# Design review: an antibody Fv against a DivIVA domain-containing protein

The target is a DivIVA domain-containing protein from Luteipulveratus sp. YIM 133132, possibly a single domain of it (residues unprefixed below): MSLSPEDLIKVELRMGRRGDGYDEVSVDDRLDAVVTAMRASQPYQHLLDPAGLAPAGRWRRGYDRAQVDALLGRLRDEAVHPS

Starting Fv (heavy chain H:, light chain L:, each numbered sequentially): VH: QVQLVQSGAEVKKPGSSVKVSCKASGGTLIVLRISWVRQAPGQGLEWMGWINPIFGTPNYAQKFQGRVIITADESSNTAYMELNSLKSEDTAVYYCAKIQTPRRIYLSLTNGGMKDIWGQGTMVTVSS VL: DIVLTQTPLSLPVSLGDQASISCRSSQSLLDDNGDNLLHWYLQKPGQSPKLLIYKGSNRASGVPDRFSGSGSGTDFTLKISRVEAEDLGVYFCSQGIEGYPHTFGAGTKLELK

Predicted structure:
């Protein structure tokens, strides 16, 4: 049941309210780094903390914070408890 | 190639409930946003709701709020739609469907465009 | 709810004709990235719907280039440059604006004269 690189490419994230989400590019770049590390069999746990994700601009919608946090949290749990 | 396979046709009495299954094969369901759409005989398409199983919370069309329950089971790779308090006007083909919308950064990195996956449909007939 | 109004509801054609189908939305379907969240589907008799055009103008995988989508905001058009027998069926527009229930147009039946 572990998420694959392909799952991270396919996953859809809900848009948050304007001013409330994470910046779309910031999140996409982070997830791309995770996908790249997974495919290269490199460590990626350091990429799973939402710290450093830019907030969406005041007048823009970004990704919903709760969904991004939940996705990264699931990846952290899988990295600690692989099965 | 992911495929969505639905449970078989059902005949129901008014006031009863139906639960239609939608099993994914050739891939995992967990990150697929699954929509439920119905089509009464000779009529157009009517969206009922959707679920993204990884996040768990479904969204329902207001018309069906309170009568529909959409769920997904990660372990069986199956999504479900349950419609309660059936009436004759609920007679329809019920579809599950996935529309893949890759996030913007991955669209340029993949050679495939957006692609739909629809189940074969499940006829539900409500008659006394 | 966002209402999608399709015209015409029935479109009789001869093979080889150009066909044009309109979809008007009760509100703008543009998102913050400039994408129009309006999609077109074809449902052939006895089949599930299939995606033709996504985000206003992009052809889905395997869709011939005789299909084109245009328009922005509230007014959208699907064109078929030369109708073939396999194109007959019912065409639906659909929207997926975040925060609103998904809705479909009533459909346009493309049929032989």

Every structure and outcome here is a model's prediction, not an experimental result.

1. L:E98D shortens a CDR-L3 glutamate that rests against Arg14 and Met15. It probably improves binding, and this variant replaces the starting design as the reference. L:Asp98 keeps that packing, hydrogen-bonds to the Met15 backbone and bonds to Arg61 through its own backbone, while H:Ile105 leaves Asp28. The shorter side chain seems to hold its carboxylate at a better distance from the target loop.

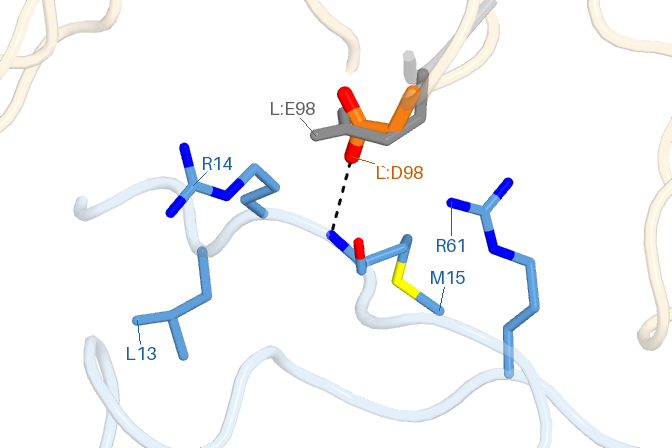
L:E98D beside Leu13, Arg14, Met15 and Arg61, with the old side chain gray, the new one orange and target residues blue. Dashes in these pictures mark polar contacts in a single prediction; the text goes by what most predictions agree on, which may be fewer bonds.

2. L:D98G removes the side chain that meets Arg14 and Met15. The variant is probably far looser than the reference. Glycine makes no lasting contact, and even the backbone bond to Arg61 goes. H:Ile105 returns to Asp28, but that apparently cannot replace the aspartate's hold on the loop.

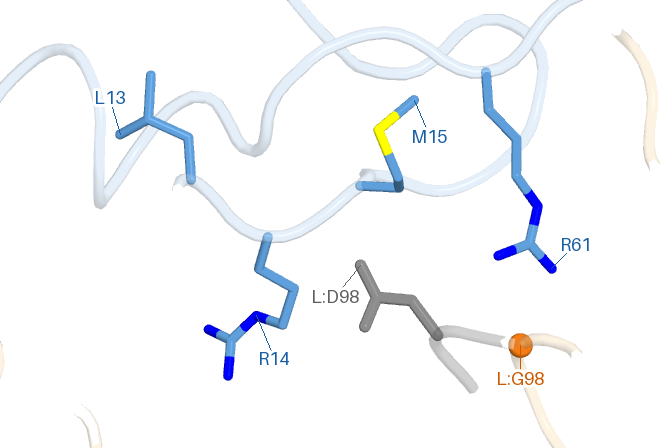
L:D98G with Leu13, Arg14, Met15 and Arg61.

3. L:D32F puts an aromatic ring in place of a CDR-L1 aspartate that forms a salt bridge with Arg18, lies against Arg60 and makes backbone-mediated hydrogen bonds with Arg60 and Arg61. The change greatly weakens predicted binding. Phenylalanine packs against Trp59 and Arg60 but makes none of those polar bonds. L:Asp98 also loses Arg61, and H:Leu109 loses Ile9. Packing appears to be a poor substitute for a well-placed carboxylate among these arginines.

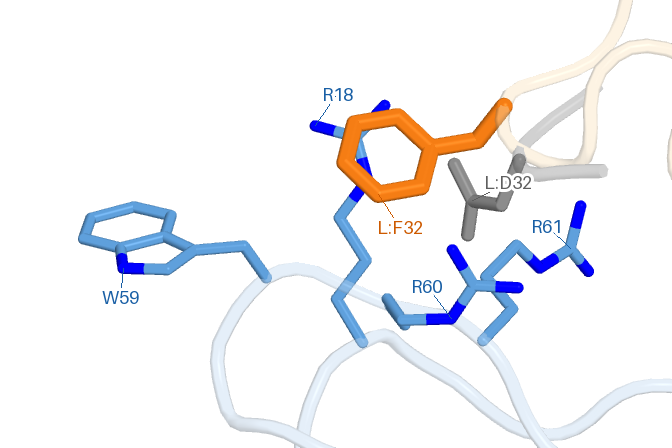
L:D32F with Arg18, Trp59, Arg60 and Arg61.

4. L:I97L rearranges the branching of a CDR-L3 residue that only grazes Arg61. Predicted affinity is reduced. Leucine has no stable target contact, and its neighbor L:Asp98 loses the Arg14 packing and the Met15 hydrogen bond. The isoleucine may matter mainly for positioning that aspartate.

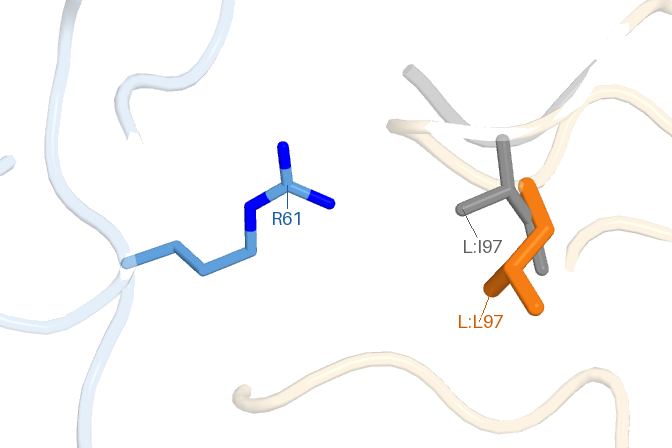
L:I97L with Arg61.

5. H:G112V adds a branched side chain at a CDR-H3 glycine that makes no sustained contact with the target. With it in place, modelled binding is stronger, and the variant becomes the reference. Valine makes no sustained contact either, so the interface does not explain the gain. Replacing a flexible glycine might steady the long loop.

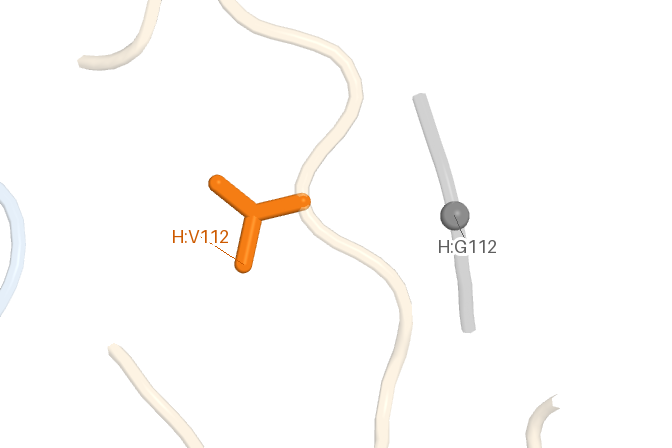
H:G112V, with the old binder laid onto the new pose and no target residue close enough to draw.

6. H:T28N replaces a CDR-H1 threonine that hydrogen-bonds to Asp7. The variant is predicted to engage the target less strongly than the reference. Asparagine keeps the bond and adds packing against Asp7. Elsewhere, H:Ile54 picks up Val11 and H:Thr101 bonds to Glu12, while H:Gln100 stops packing on Glu12. These shifts offer no clear cause for the decline.

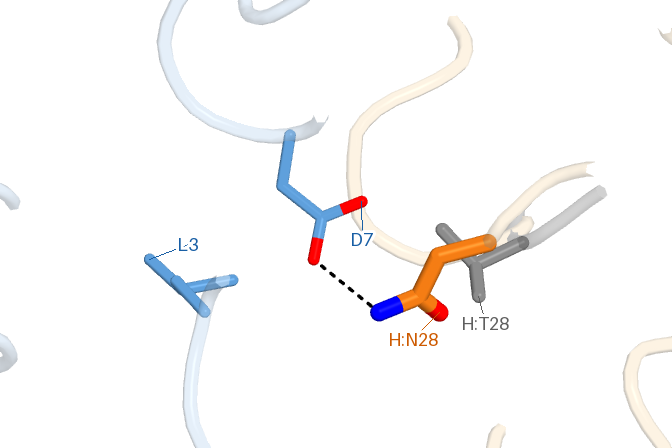
H:T28N with Leu3 and Asp7.

7. H:P102G exchanges a rigid CDR-H3 proline, in marginal contact with Glu12, for glycine. It probably impairs binding. Glycine has no steady contact, the adjacent H:Arg103 loses its bonds to the Leu8 and Val11 backbones, and H:Gln100 leaves Glu12. The loop finds other contacts, including H:Arg103 with Met15 and H:Ser108 with the target's Asp32, which suggests that proline holds it in a more useful shape.

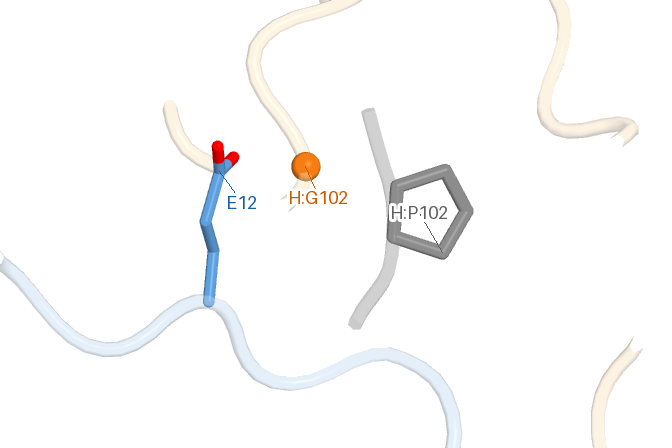
H:P102G with Glu12.

8. H:I30L alters a CDR-H1 isoleucine that just brushes Leu3, Asp7 and Arg74. The variant is probably tighter than the reference and takes its place. Leucine settles against Arg74, perhaps because branching farther from the backbone lets it meet the arginine's aliphatic stem. The H:Thr28 bond to Asp7 disappears, so that bond looks dispensable.

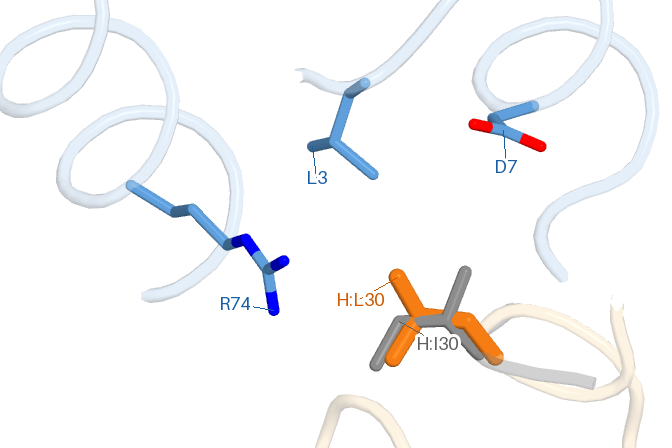
H:I30L with Leu3, Asp7 and Arg74.

9. H:I54L makes the same substitution in CDR-H2, where isoleucine sits against Leu3 and Arg74. It sharply weakens computed binding. Leucine retains Arg74 but loses Leu3. Since the two side chains are equal in size and similarly hydrophobic, this site seems to select for shape.

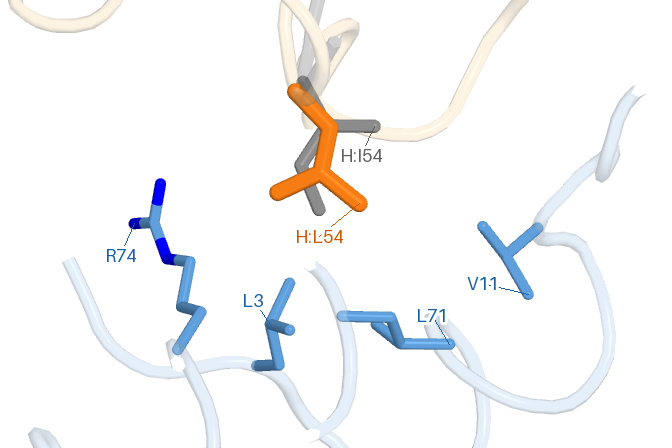
H:I54L with Leu3, Val11, Leu71 and Arg74.

10. H:V31I enlarges a CDR-H1 valine that nestles against Asp7, Lys10 and Val11 and shares a backbone-to-backbone hydrogen bond with Glu12. Expected affinity is much reduced. Isoleucine keeps Asp7 and Val11 but loses Lys10 and the backbone bond. H:Phe55 also comes off Val11, and framework H:Glu74 off Met1. The extra carbon likely prevents a close approach.

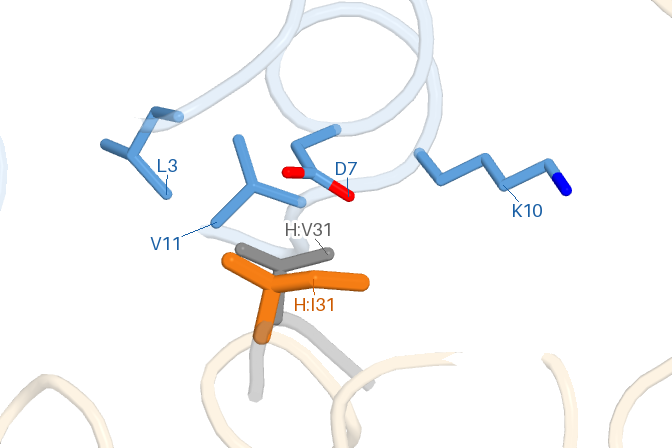
H:V31I with Leu3, Asp7, Lys10 and Val11.

11. L:G99P stiffens CDR-L3 at a glycine that makes only glancing contact with Arg61. Predicted binding is weaker than for the reference. Proline merely skims Met15 and Arg61, while L:Asp98 loses its Arg14 packing and its backbone bond to Arg61. The ring may rule out the backbone conformation that presents the aspartate best.

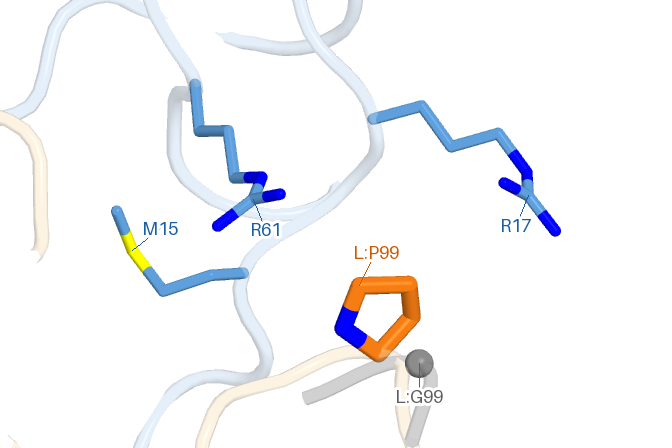
L:G99P with Met15, Arg17 and Arg61.

12. L:D98L substitutes a nonpolar side chain of similar shape for the aspartate that contacts Arg14, Met15 and Arg61. The variant is modelled as engaging the target far less strongly. Its placement is too uncertain to read contacts from. Taken with the glycine result, this suggests that the position needs a carboxylate as well as bulk.

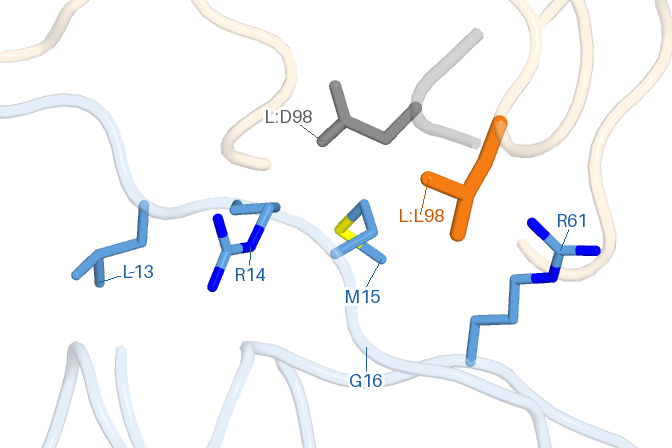
L:D98L with Leu13, Arg14, Met15, Gly16 and Arg61.

13. L:N33S shortens a CDR-L1 asparagine that hydrogen-bonds to Glu24 and Arg60. It probably impairs binding. Serine stays near both residues but bonds to neither. An amide can donate to the glutamate while accepting from the arginine, and the hydroxyl likely lacks the reach to do so.

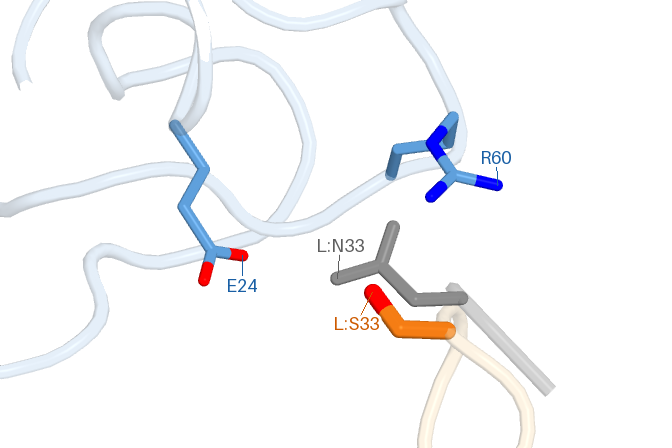
L:N33S with Glu24 and Arg60.

14. H:F55L removes the CDR-H2 aromatic ring that lies across Val11, Leu13, Gln67, Ala70 and Leu71. The variant is probably much looser than the reference. No reliable binding pose emerges, so the new contacts are unknown. Leucine is plausibly too small to cover this broad, mostly hydrophobic patch.

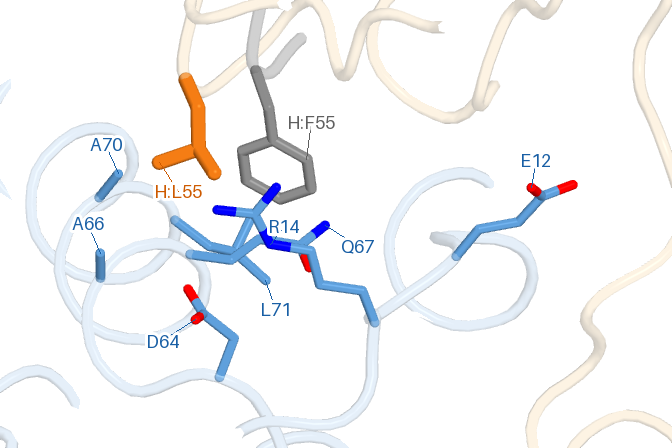
H:F55L with Glu12, Arg14, Asp64, Ala66, Gln67, Ala70 and Leu71.

15. H:T28N returns, now in a reference that carries H:Leu30 and whose threonine scarcely reaches Asp7. It greatly weakens predicted binding. Asparagine again bonds to and packs against Asp7, and H:Ile54 again gains Val11, but H:Arg103 loses its bond to the Ile9 backbone. In both backgrounds, a closer hold on Asp7 may come at the expense of CDR-H3's fit, though the contacts do not account for so large a drop.

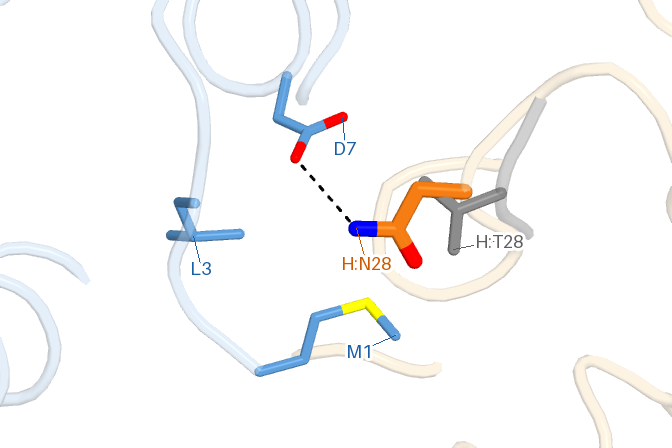
H:T28N with Met1, Leu3 and Asp7.

16. H:Y106A strips the ring from a CDR-H3 tyrosine that leans on Ile9 and Lys10. Computed affinity is reduced. Alanine loses both and only brushes the target's Asp32, while H:Arg103 loses its Ile9 bond. The ring likely covers the helix surface and helps seat the loop.

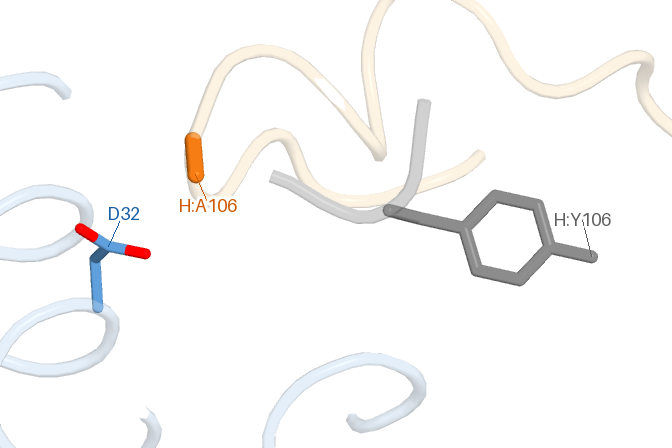
H:Y106A with the target's Asp32, the old binder laid onto the new pose.

17. H:R103S truncates a CDR-H3 arginine that bonds to the backbones of Leu8, Ile9 and Val11, packs against Leu13 and Tyr63, and forms a salt bridge with Asp28. With serine in place, expected binding is weaker. The serine makes only a hydrogen bond from its backbone to Tyr63. However, H:Arg104 takes over the Leu8 and Val11 bonds, which may soften the loss and suggests that this site attracts a guanidinium group.

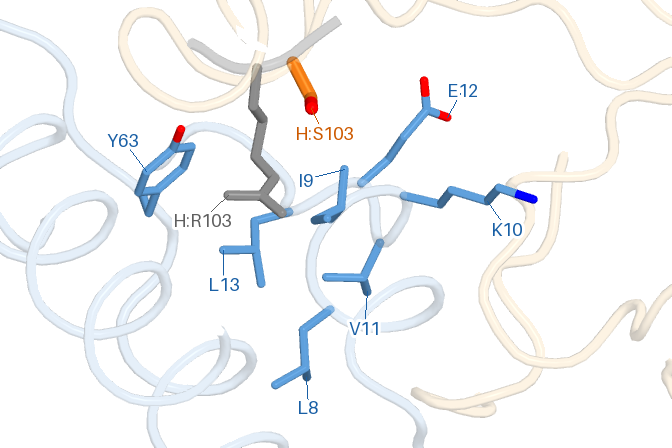
H:R103S with Leu8, Ile9, Lys10, Val11, Glu12, Leu13 and Tyr63.

18. L:D32E lengthens the aspartate that engages Arg18, Arg60 and Arg61 while keeping its charge. The variant is predicted to engage the target far less strongly than the reference. Glutamate preserves the Arg18 salt bridge and packs against Arg60 and Arg61, but the hydrogen bonds to both are gone. Farther away, H:Glu74 loses Met1 and H:Thr101 bonds to Glu12. As phenylalanine also loses the Arg60 and Arg61 bonds, aspartate's geometry seems to count as well as its charge.

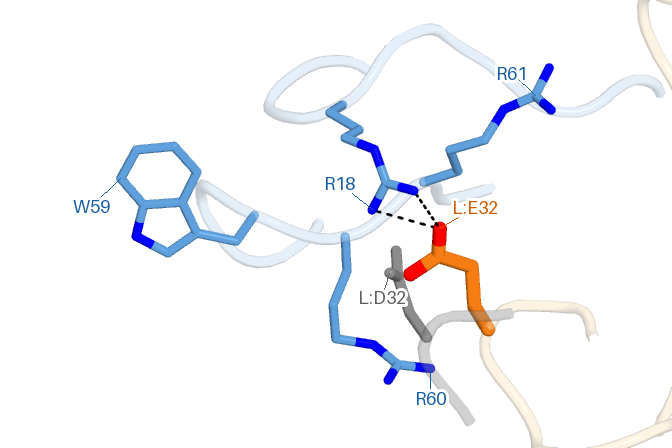
L:D32E with Arg18, Trp59, Arg60 and Arg61.

The best design carries L:E98D, H:G112V and H:I30L. It is predicted to bind far better than the starting Fv, with a confidently modelled interface.

Final sequence: VH: QVQLVQSGAEVKKPGSSVKVSCKASGGTLLVLRISWVRQAPGQGLEWMGWINPIFGTPNYAQKFQGRVIITADESSNTAYMELNSLKSEDTAVYYCAKIQTPRRIYLSLTNVGMKDIWGQGTMVTVSS VL: DIVLTQTPLSLPVSLGDQASISCRSSQSLLDDNGDNLLHWYLQKPGQSPKLLIYKGSNRASGVPDRFSGSGSGTDFTLKISRVEAEDLGVYFCSQGIDGYPHTFGAGTKLELK

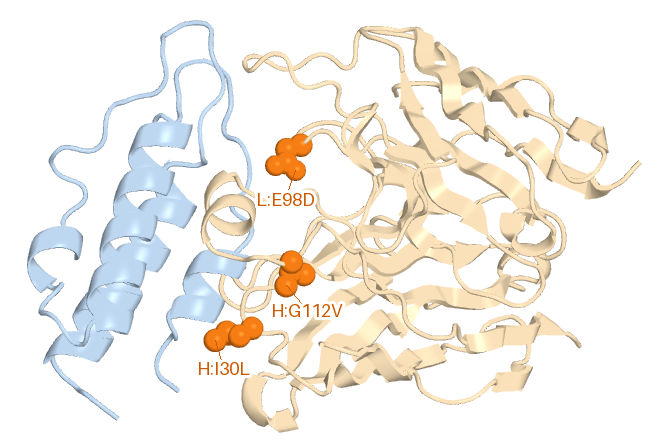
The final complex, with the target pale blue, the binder pale orange and side chains that differ from the start as orange spheres.

On the target's arginine-rich loops, the predictions favor short polar side chains that make well-placed hydrogen bonds. These are L:Asp32 at Arg18, Arg60 and Arg61, L:Asp98 at Arg14, Met15 and Arg61, and L:Asn33 between Glu24 and Arg60. Glutamate and hydrophobic residues fare worse at both aspartate positions.

For the heavy chain, they favor closely fitted nonpolar groups: H:Phe55 over the patch around Val11, Leu13 and Leu71, H:Ile54 against Leu3, H:Leu30 against Arg74, the small H:Val31 beside Lys10, and H:Tyr106 on Ile9. H:Arg103 supplies a long cation for the backbone around Leu8 and for Asp28. H:Arg33 and H:Asn52 at Glu12, and H:Glu74 at Arg74, also contribute contacts but remain untested.

The predictions also favor keeping the residues that appear to shape the loops: L:Ile97, L:Gly99, H:Pro102 and H:Val112. They argue against asparagine at H:28, against shrinking the aromatics, and against assuming that a conservative change is harmless in a snug site.